Interviewer: The target, from epidermal growth factor receptor kinase substrate 8-like protein 3, is: APFPGLARALYEFRGRNPQELSVRMGDTLQVLDQRKKWWLVQDSQGEKGYVPSNILEPLGQGPPNLHPNSSPAEVTAWLKDKGFSRVTVRCLGVLTGHQLLQMSPEELRAVCPEEWRRVLFKLSSVRTSLGVRD

The starting nanobody, numbered sequentially along its chain, is: QVQLQESGGGLVQPGGSLRLSCAASGSISGLIGMGWYRQAPGKQREQVATIFSDGDTDYADSVKGRFTISRDNAKNTVYLQMNSLKPEDTAVYYCNALTLTPRRLLGASWGQGTQVTVSS

Modelled complex:
Amino acid sequence: APFPGLARALYEFRGRNPQELSVRMGDTLQVLDQRKKWWLVQDSQGEKGYVPSNILEPLGQGPPNLHPNSSPAEVTAWLKDKGFSRVTVRCLGVLTGHQLLQMSPEELRAVCPEEWRRVLFKLSSVRTSLGVRD
Amino acid sequence: QVQLQESGGGLVQPGGSLRLSCAASGSISGLIGMGWYRQAPGKQREQVATIFSDGDTDYADSVKGRFTISRDNAKNTVYLQMNSLKPEDTAVYYCNALTLTPRRLLGASWGQGTQVTVSS
């Protein structure tokens, strides 16, 4: 099944025990499990924990999206969803969305010589939808 | 700033074996993985085998069961054991290393290549 989706924190929440995750207003979180009052989420640094559901805004249930604030985990999910090879996913999935979106064609070719053109094409589509200019 | 030096290429008959070595020197902190790619004339450079810093490996379908990648951490050297060689394995073999620095700067280093020729 596809990922449950992303959510954005509407308010700051300070975790009060090791099972709860501290988040700041505006953070984008991967939803891992949904309970009535508490959702298990994962932040951009890969940390997991429960957050009250009433402070989260669901962003959708479609395929993973890539944007500058994407965590390495979200980048990895996006690369897998686009069907890139395991070596490409492992090599580029260490980057944040911002870092990946800043890579030049030459840098991409050096890191993933088999798939760099496909990566560039998919990134161009993302840049266009975000309005990113360099 | 990782410098890579390949060795072990040569001429071998079909069915033969070769062992490639790639010694890494310089700054290797933040290593994501090391591996081997190959390029035949007129063709795109293709992945052969990769060993990641956690020890996990990945192989091209065309070499699975015949090639084995390994790493000697004490020597910062990766090896490619190539068995049951076929003429279609003829190519220049390149070692690479990928590193991620504390500032999230992804870098790729490549060796100069070593020729492997499989011919009767």

Where do they meet?

Designer: At a largely helical target patch, where nonpolar V87, C91, V94, L95 and V111 lie among charged R86, R90, E107 and E114. The nanobody uses its CDR loops and some framework. All structures and binding outcomes here are computed, not measured.

Interviewer: What does F52→E/L100→F do to the nanobody?

Designer: F52 in CDR2 rests against target V87 and R90, and L100 in CDR3 against V94. Predicted binding is sharply reduced, with no reliable pose. Putting charge beside V87 may be costly, though either substitution could be responsible.

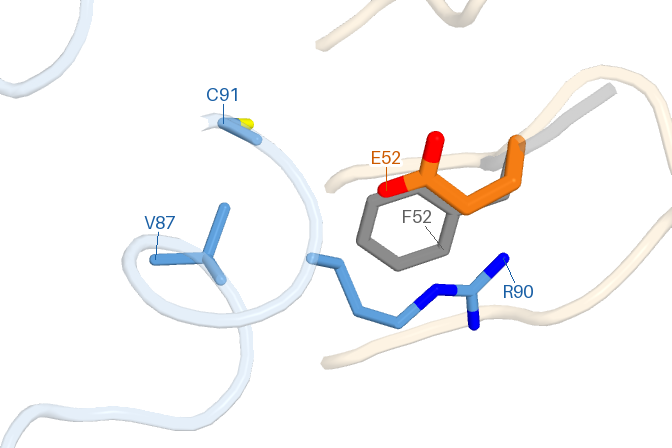
F52→E overlaid on the earlier pose near V87, R90 and C91, with the old side chain gray, the new orange and target residues blue. These views use one predicted model apiece and draw its polar contacts as dashes; the text counts only contacts that most of the models share.

Interviewer: And I32→V?

Designer: I32 in CDR1 contacts target V94. Predicted affinity is higher, making this variant the current lead. The smaller valine still touches V94, so the contacts don't explain the gain.

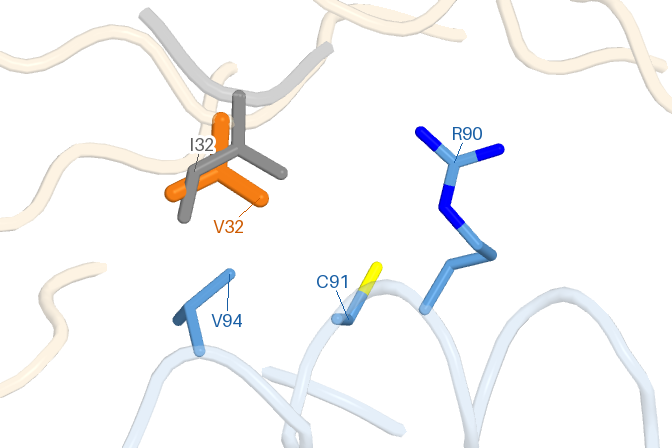
I32→V beside target R90, C91 and V94.

Interviewer: What about T50→S/L106→R?

Designer: T50 in CDR2 meets target V87, while L106 in CDR3 nestles against L95 and V111. Predicted binding is greatly reduced. Serine only grazes V87 and arginine only grazes E107, so lost nonpolar packing is the likely cost.

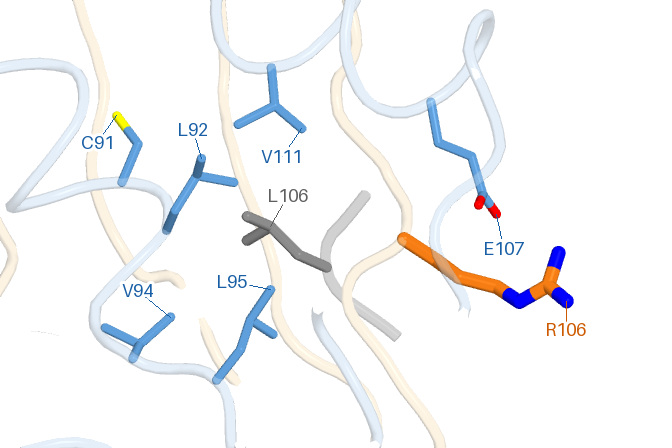
L106→R near target L95, E107 and V111.

Interviewer: How does D54→Y/D58→W fare?

Designer: These CDR2 aspartates form salt bridges, D54 with target R90 and D58 with R86. Predicted affinity is far lower, and the model finds no convincing pose. Lost charge pairing or the bulky rings could be to blame.

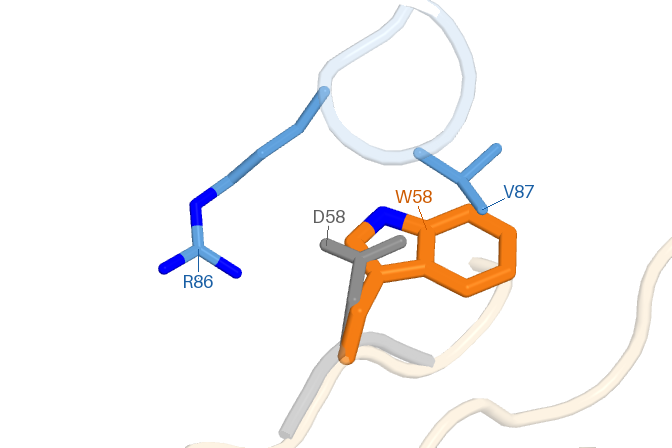
D58→W overlaid on the earlier pose near target R86 and V87.

Interviewer: And V32→S/A108→W?

Designer: V32 touches target V94, and A108 in CDR3 sits against A110 and V111. Predicted binding is heavily reduced, leaving the pose uncertain. Tryptophan may not fit where alanine does, and serine offers V94 little nonpolar surface.

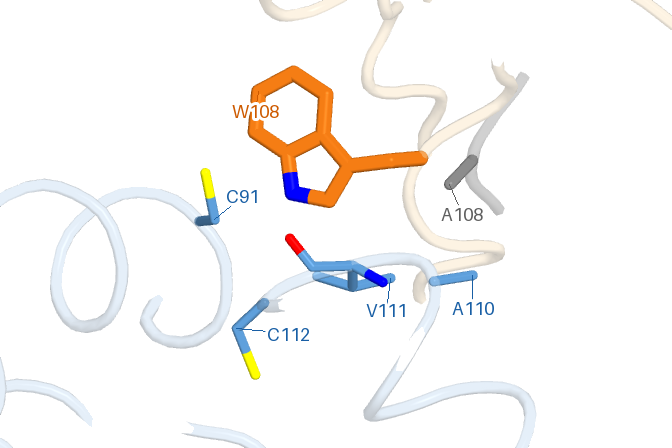
A108→W overlaid on the earlier pose near target A110 and V111.

Interviewer: What happens with T57→D/L106→A?

Designer: The backbone of T57 in CDR2 hydrogen-bonds to target R86, and L106 covers L95 and V111. Predicted affinity is lower. Aspartate preserves the backbone bond, but alanine makes no lasting contact, which suggests the missing leucine matters more.

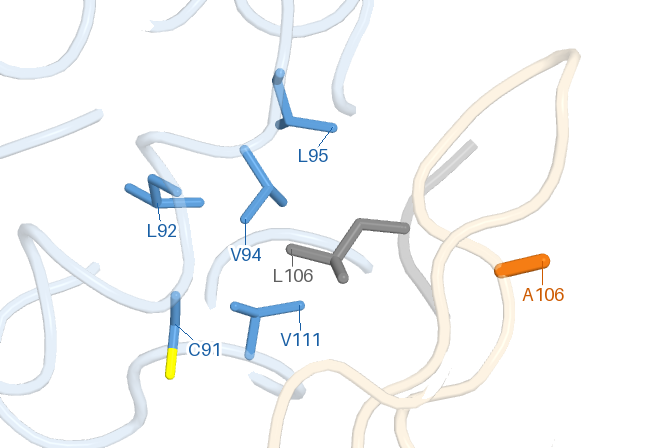
L106→A near target L92, L95 and V111.

Interviewer: And A108→G alone?

Designer: That removes the methyl group facing target A110 and V111. Predicted binding is much reduced. Glycine scarcely reaches A110, and binder F52 loses target V87. The methyl probably fills a small space, and glycine's flexibility may also loosen the loop.

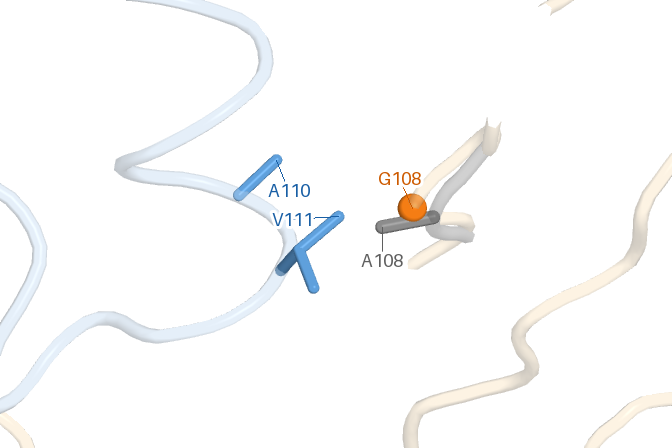
A108→G beside target A110 and V111.

Interviewer: What about R104→G/L105→K?

Designer: In CDR3, R104 has no consistent partner and L105 leans on target Q99. Predicted binding is improved, and this becomes the current lead. Glycine brushes L95 and Q99, and lysine brushes E107. A freer backbone or charge attraction may help, but their effects can't be separated.

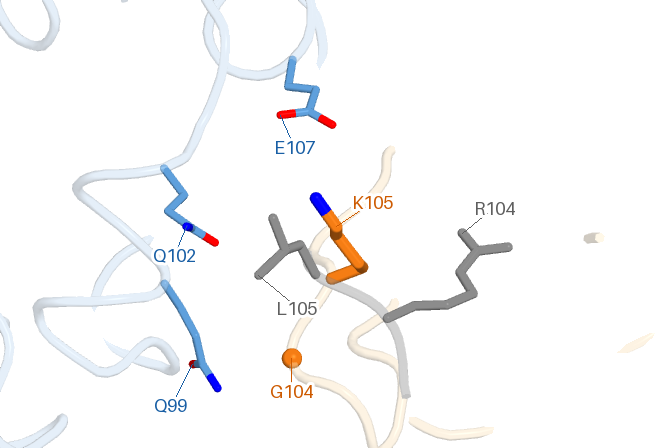
R104→G/L105→K near target Q99, Q102 and E107.

Interviewer: And R103→S?

Designer: R103 in CDR3 only skims target Q99. Predicted binding is essentially unchanged, so the current lead stays. Serine skims Q99 too, suggesting this side chain contributes little.

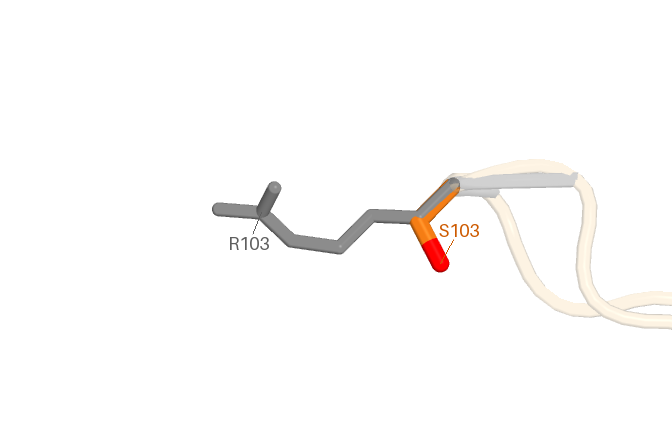
R103→S, with no target residue close enough to draw.

Interviewer: How about F52→V/L106→I?

Designer: F52 lies on target V87 and R90, and L106 now on L92, L95 and V111. Predicted affinity is much lower. The nanobody adopts another pose, with valine at target R117 and R118 and isoleucine at P105 and L120. Both remain hydrophobic, so the original site seems to need shape as well.

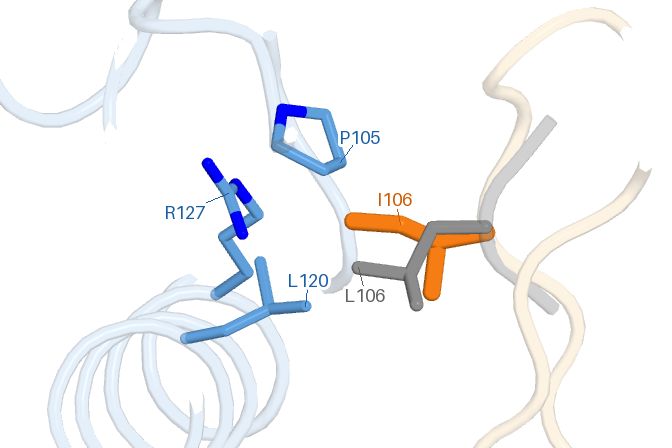
L106→I near target P105, L120 and R127, with the old binder overlaid on the new pose.

Interviewer: And G104→D/L106→E?

Designer: G104 lightly touches target L95 and Q99, next to L106's nonpolar patch. Predicted binding is strongly reduced. The pose changes, with aspartate pairing with target R109 and glutamate with R127. These bridges apparently can't replace the original packing.

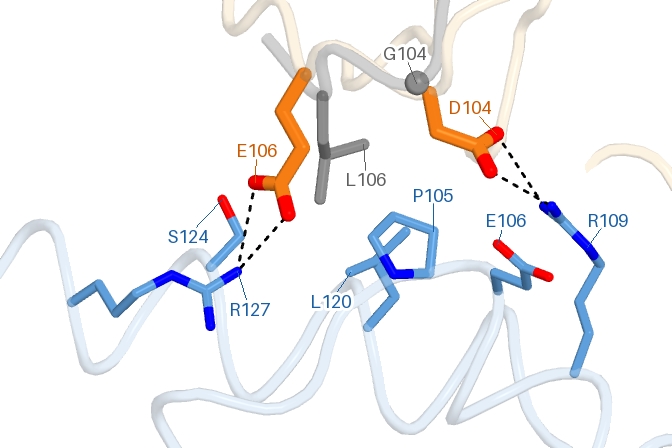
G104→D/L106→E near target R109 and R127, with the old binder overlaid on the new pose.

Interviewer: What does G104→P/L106→Q give?

Designer: The same residues go, glycine near target L95 and Q99 and leucine on L92, L95 and V111. Predicted affinity is far lower, without a dependable pose. Proline may constrain the loop, and a polar amide probably suits that patch poorly.

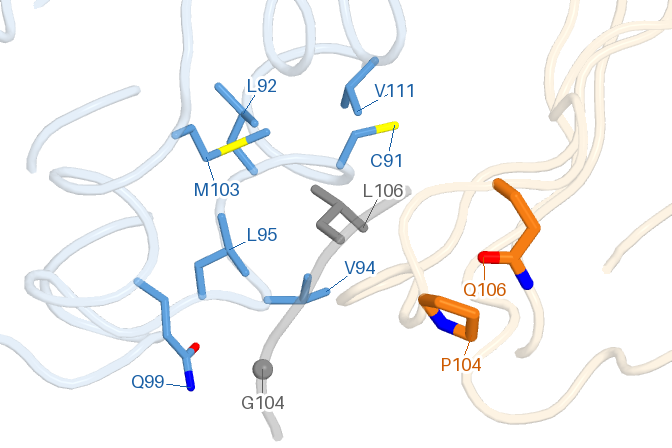
G104→P/L106→Q overlaid on the earlier pose near target L92, L95, Q99 and V111.

Interviewer: And T50→I/D58→F?

Designer: T50 contacts target V87, and D58 lies along R86, pairing with its charge. Predicted binding is reduced. Isoleucine only just reaches V87 and C91, phenylalanine settles on V87, and binder F52 shifts from V87 to C91. The larger side chains may crowd each other.

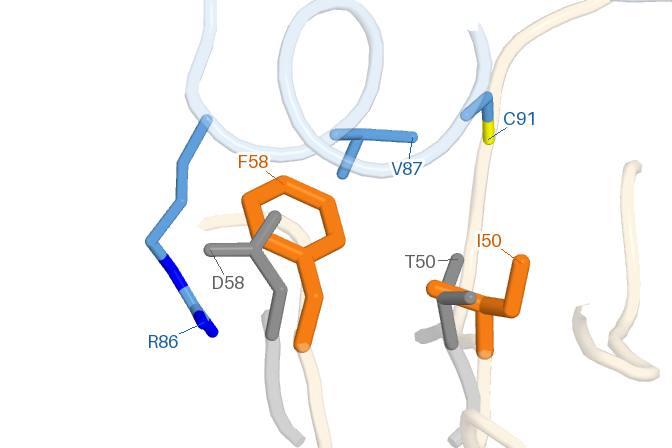
T50→I/D58→F near target R86, V87 and C91.

Interviewer: What about V32→P/L106→A?

Designer: V32 sits on target V94, and L106 on L92, L95 and V111. The variant has much lower predicted affinity. Proline has no stable contact, and alanine touches L95 and M103 but misses L92 and V111. Both losses plausibly contribute.

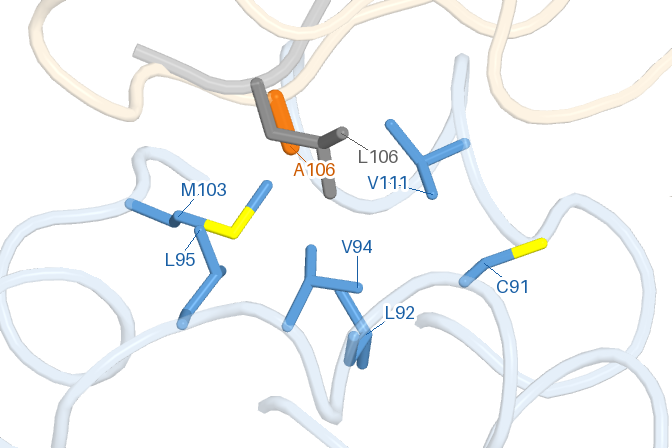
L106→A near target L92, L95, M103 and V111.

Interviewer: And D54→I?

Designer: D54 bridges to target R90. Predicted binding is about the same, and the substitution isn't kept. Isoleucine hardly meets R90. Binder D56 and T57 lose their bonds to target R86, F52 loses V87, and binder K64 nears the like-charged R86. The D54 bridge appears dispensable, though the contacts don't explain why so much is tolerated.

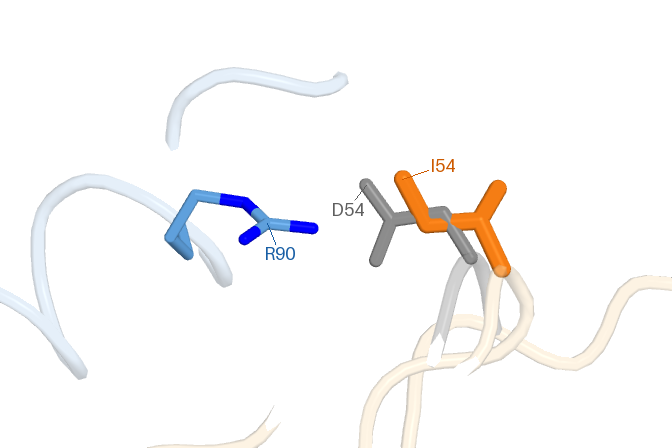
D54→I beside target R90.

Interviewer: How does D54→W/A108→F do?

Designer: D54 pairs with target R90, and A108 tucks against A110 and V111. Predicted binding is severely reduced, and no trustworthy pose emerges. Since position 54 tolerates isoleucine, crowding at 108 is the likelier cause, although tryptophan could also interfere.

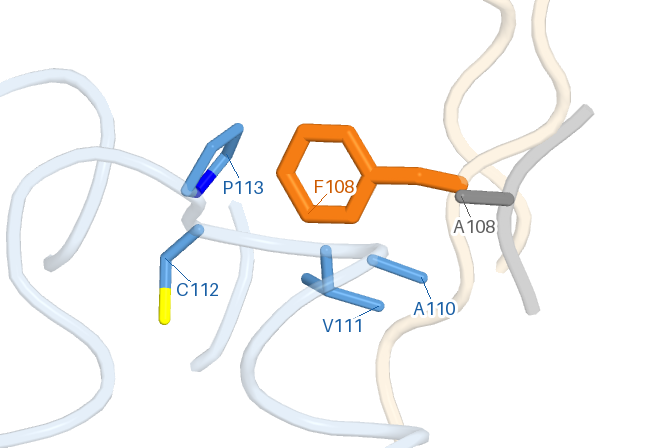
A108→F overlaid on the earlier pose near target A110, V111 and P113.

Interviewer: And D58→I/L98→V?

Designer: D58 has its bridge to target R86, and L98 in CDR3 presses on C91 and V111. Predicted affinity is higher, so this is the current lead. Isoleucine packs against R86 and V87, while valine keeps only faint contact with C91 and V111. Binder L106 gains target M103, and T57 loses its R86 bond. Nonpolar packing may outweigh the bridge, but neither substitution is tested alone.

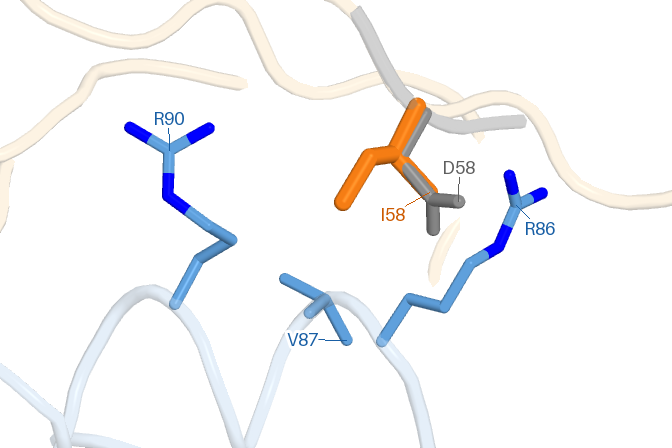
D58→I near target R86, V87 and R90.

Interviewer: What about I58→F/L100→D?

Designer: I58 lies against target R86 and V87, and L100 against V94. Predicted binding is greatly reduced. Phenylalanine keeps both partners, but aspartate nearly loses V94. Binder V32 gains target C91, while T50 loses V87. Charge beside V94 is a likely penalty, and the ring may add crowding.

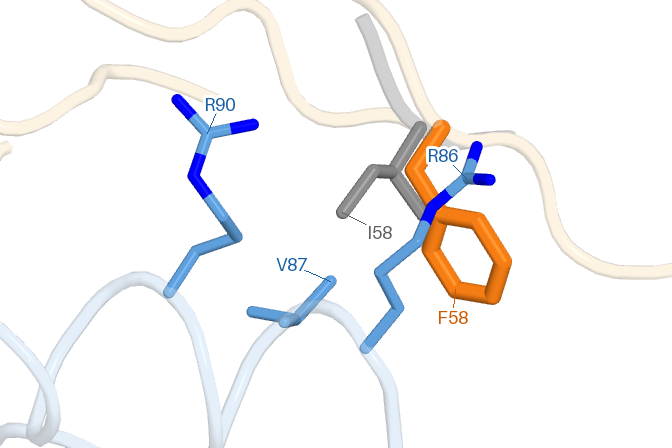
I58→F near target R86, V87 and R90.

Interviewer: Which design is best overall?

Designer: The one carrying I32→V/D58→I/L98→V/R104→G/L105→K, with a confidently modelled interface and far higher predicted affinity than the start. Its sequence is: QVQLQESGGGLVQPGGSLRLSCAASGSISGLVGMGWYRQAPGKQREQVATIFSDGDTIYADSVKGRFTISRDNAKNTVYLQMNSLKPEDTAVYYCNAVTLTPRGKLGASWGQGTQVTVSS

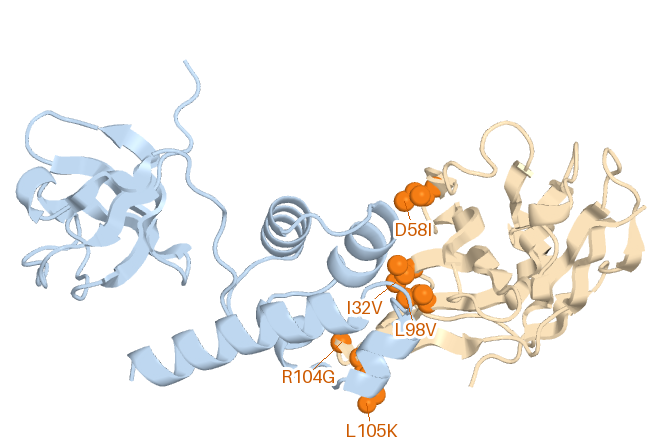
The final complex, with the target pale blue, the binder pale orange and substituted side chains as orange spheres.

Interviewer: So what does this target want from a binder?

Designer: The predictions favor well-fitted nonpolar side chains: leucine at binder position 106 against target L92, L95, M103 and V111, alanine at 108 against A110 and V111, and valine at 32 with leucine at 100 against V94. Around target V87 they favor binder T50, F52 and I58. Framework Y37 and W110 cover target P113 in the model, but are never varied.

Charge seems best placed at the edges, where binder K105 pairs with target E107, and D54 and D56 with R90, though D54 and R103 each tolerate a substitution. The predictions argue against glycine or large rings at 108, replacing L106, aromatics at 58, and charges facing the nonpolar center. Only the glycine warning rests on a lone substitution, so the others are less certain.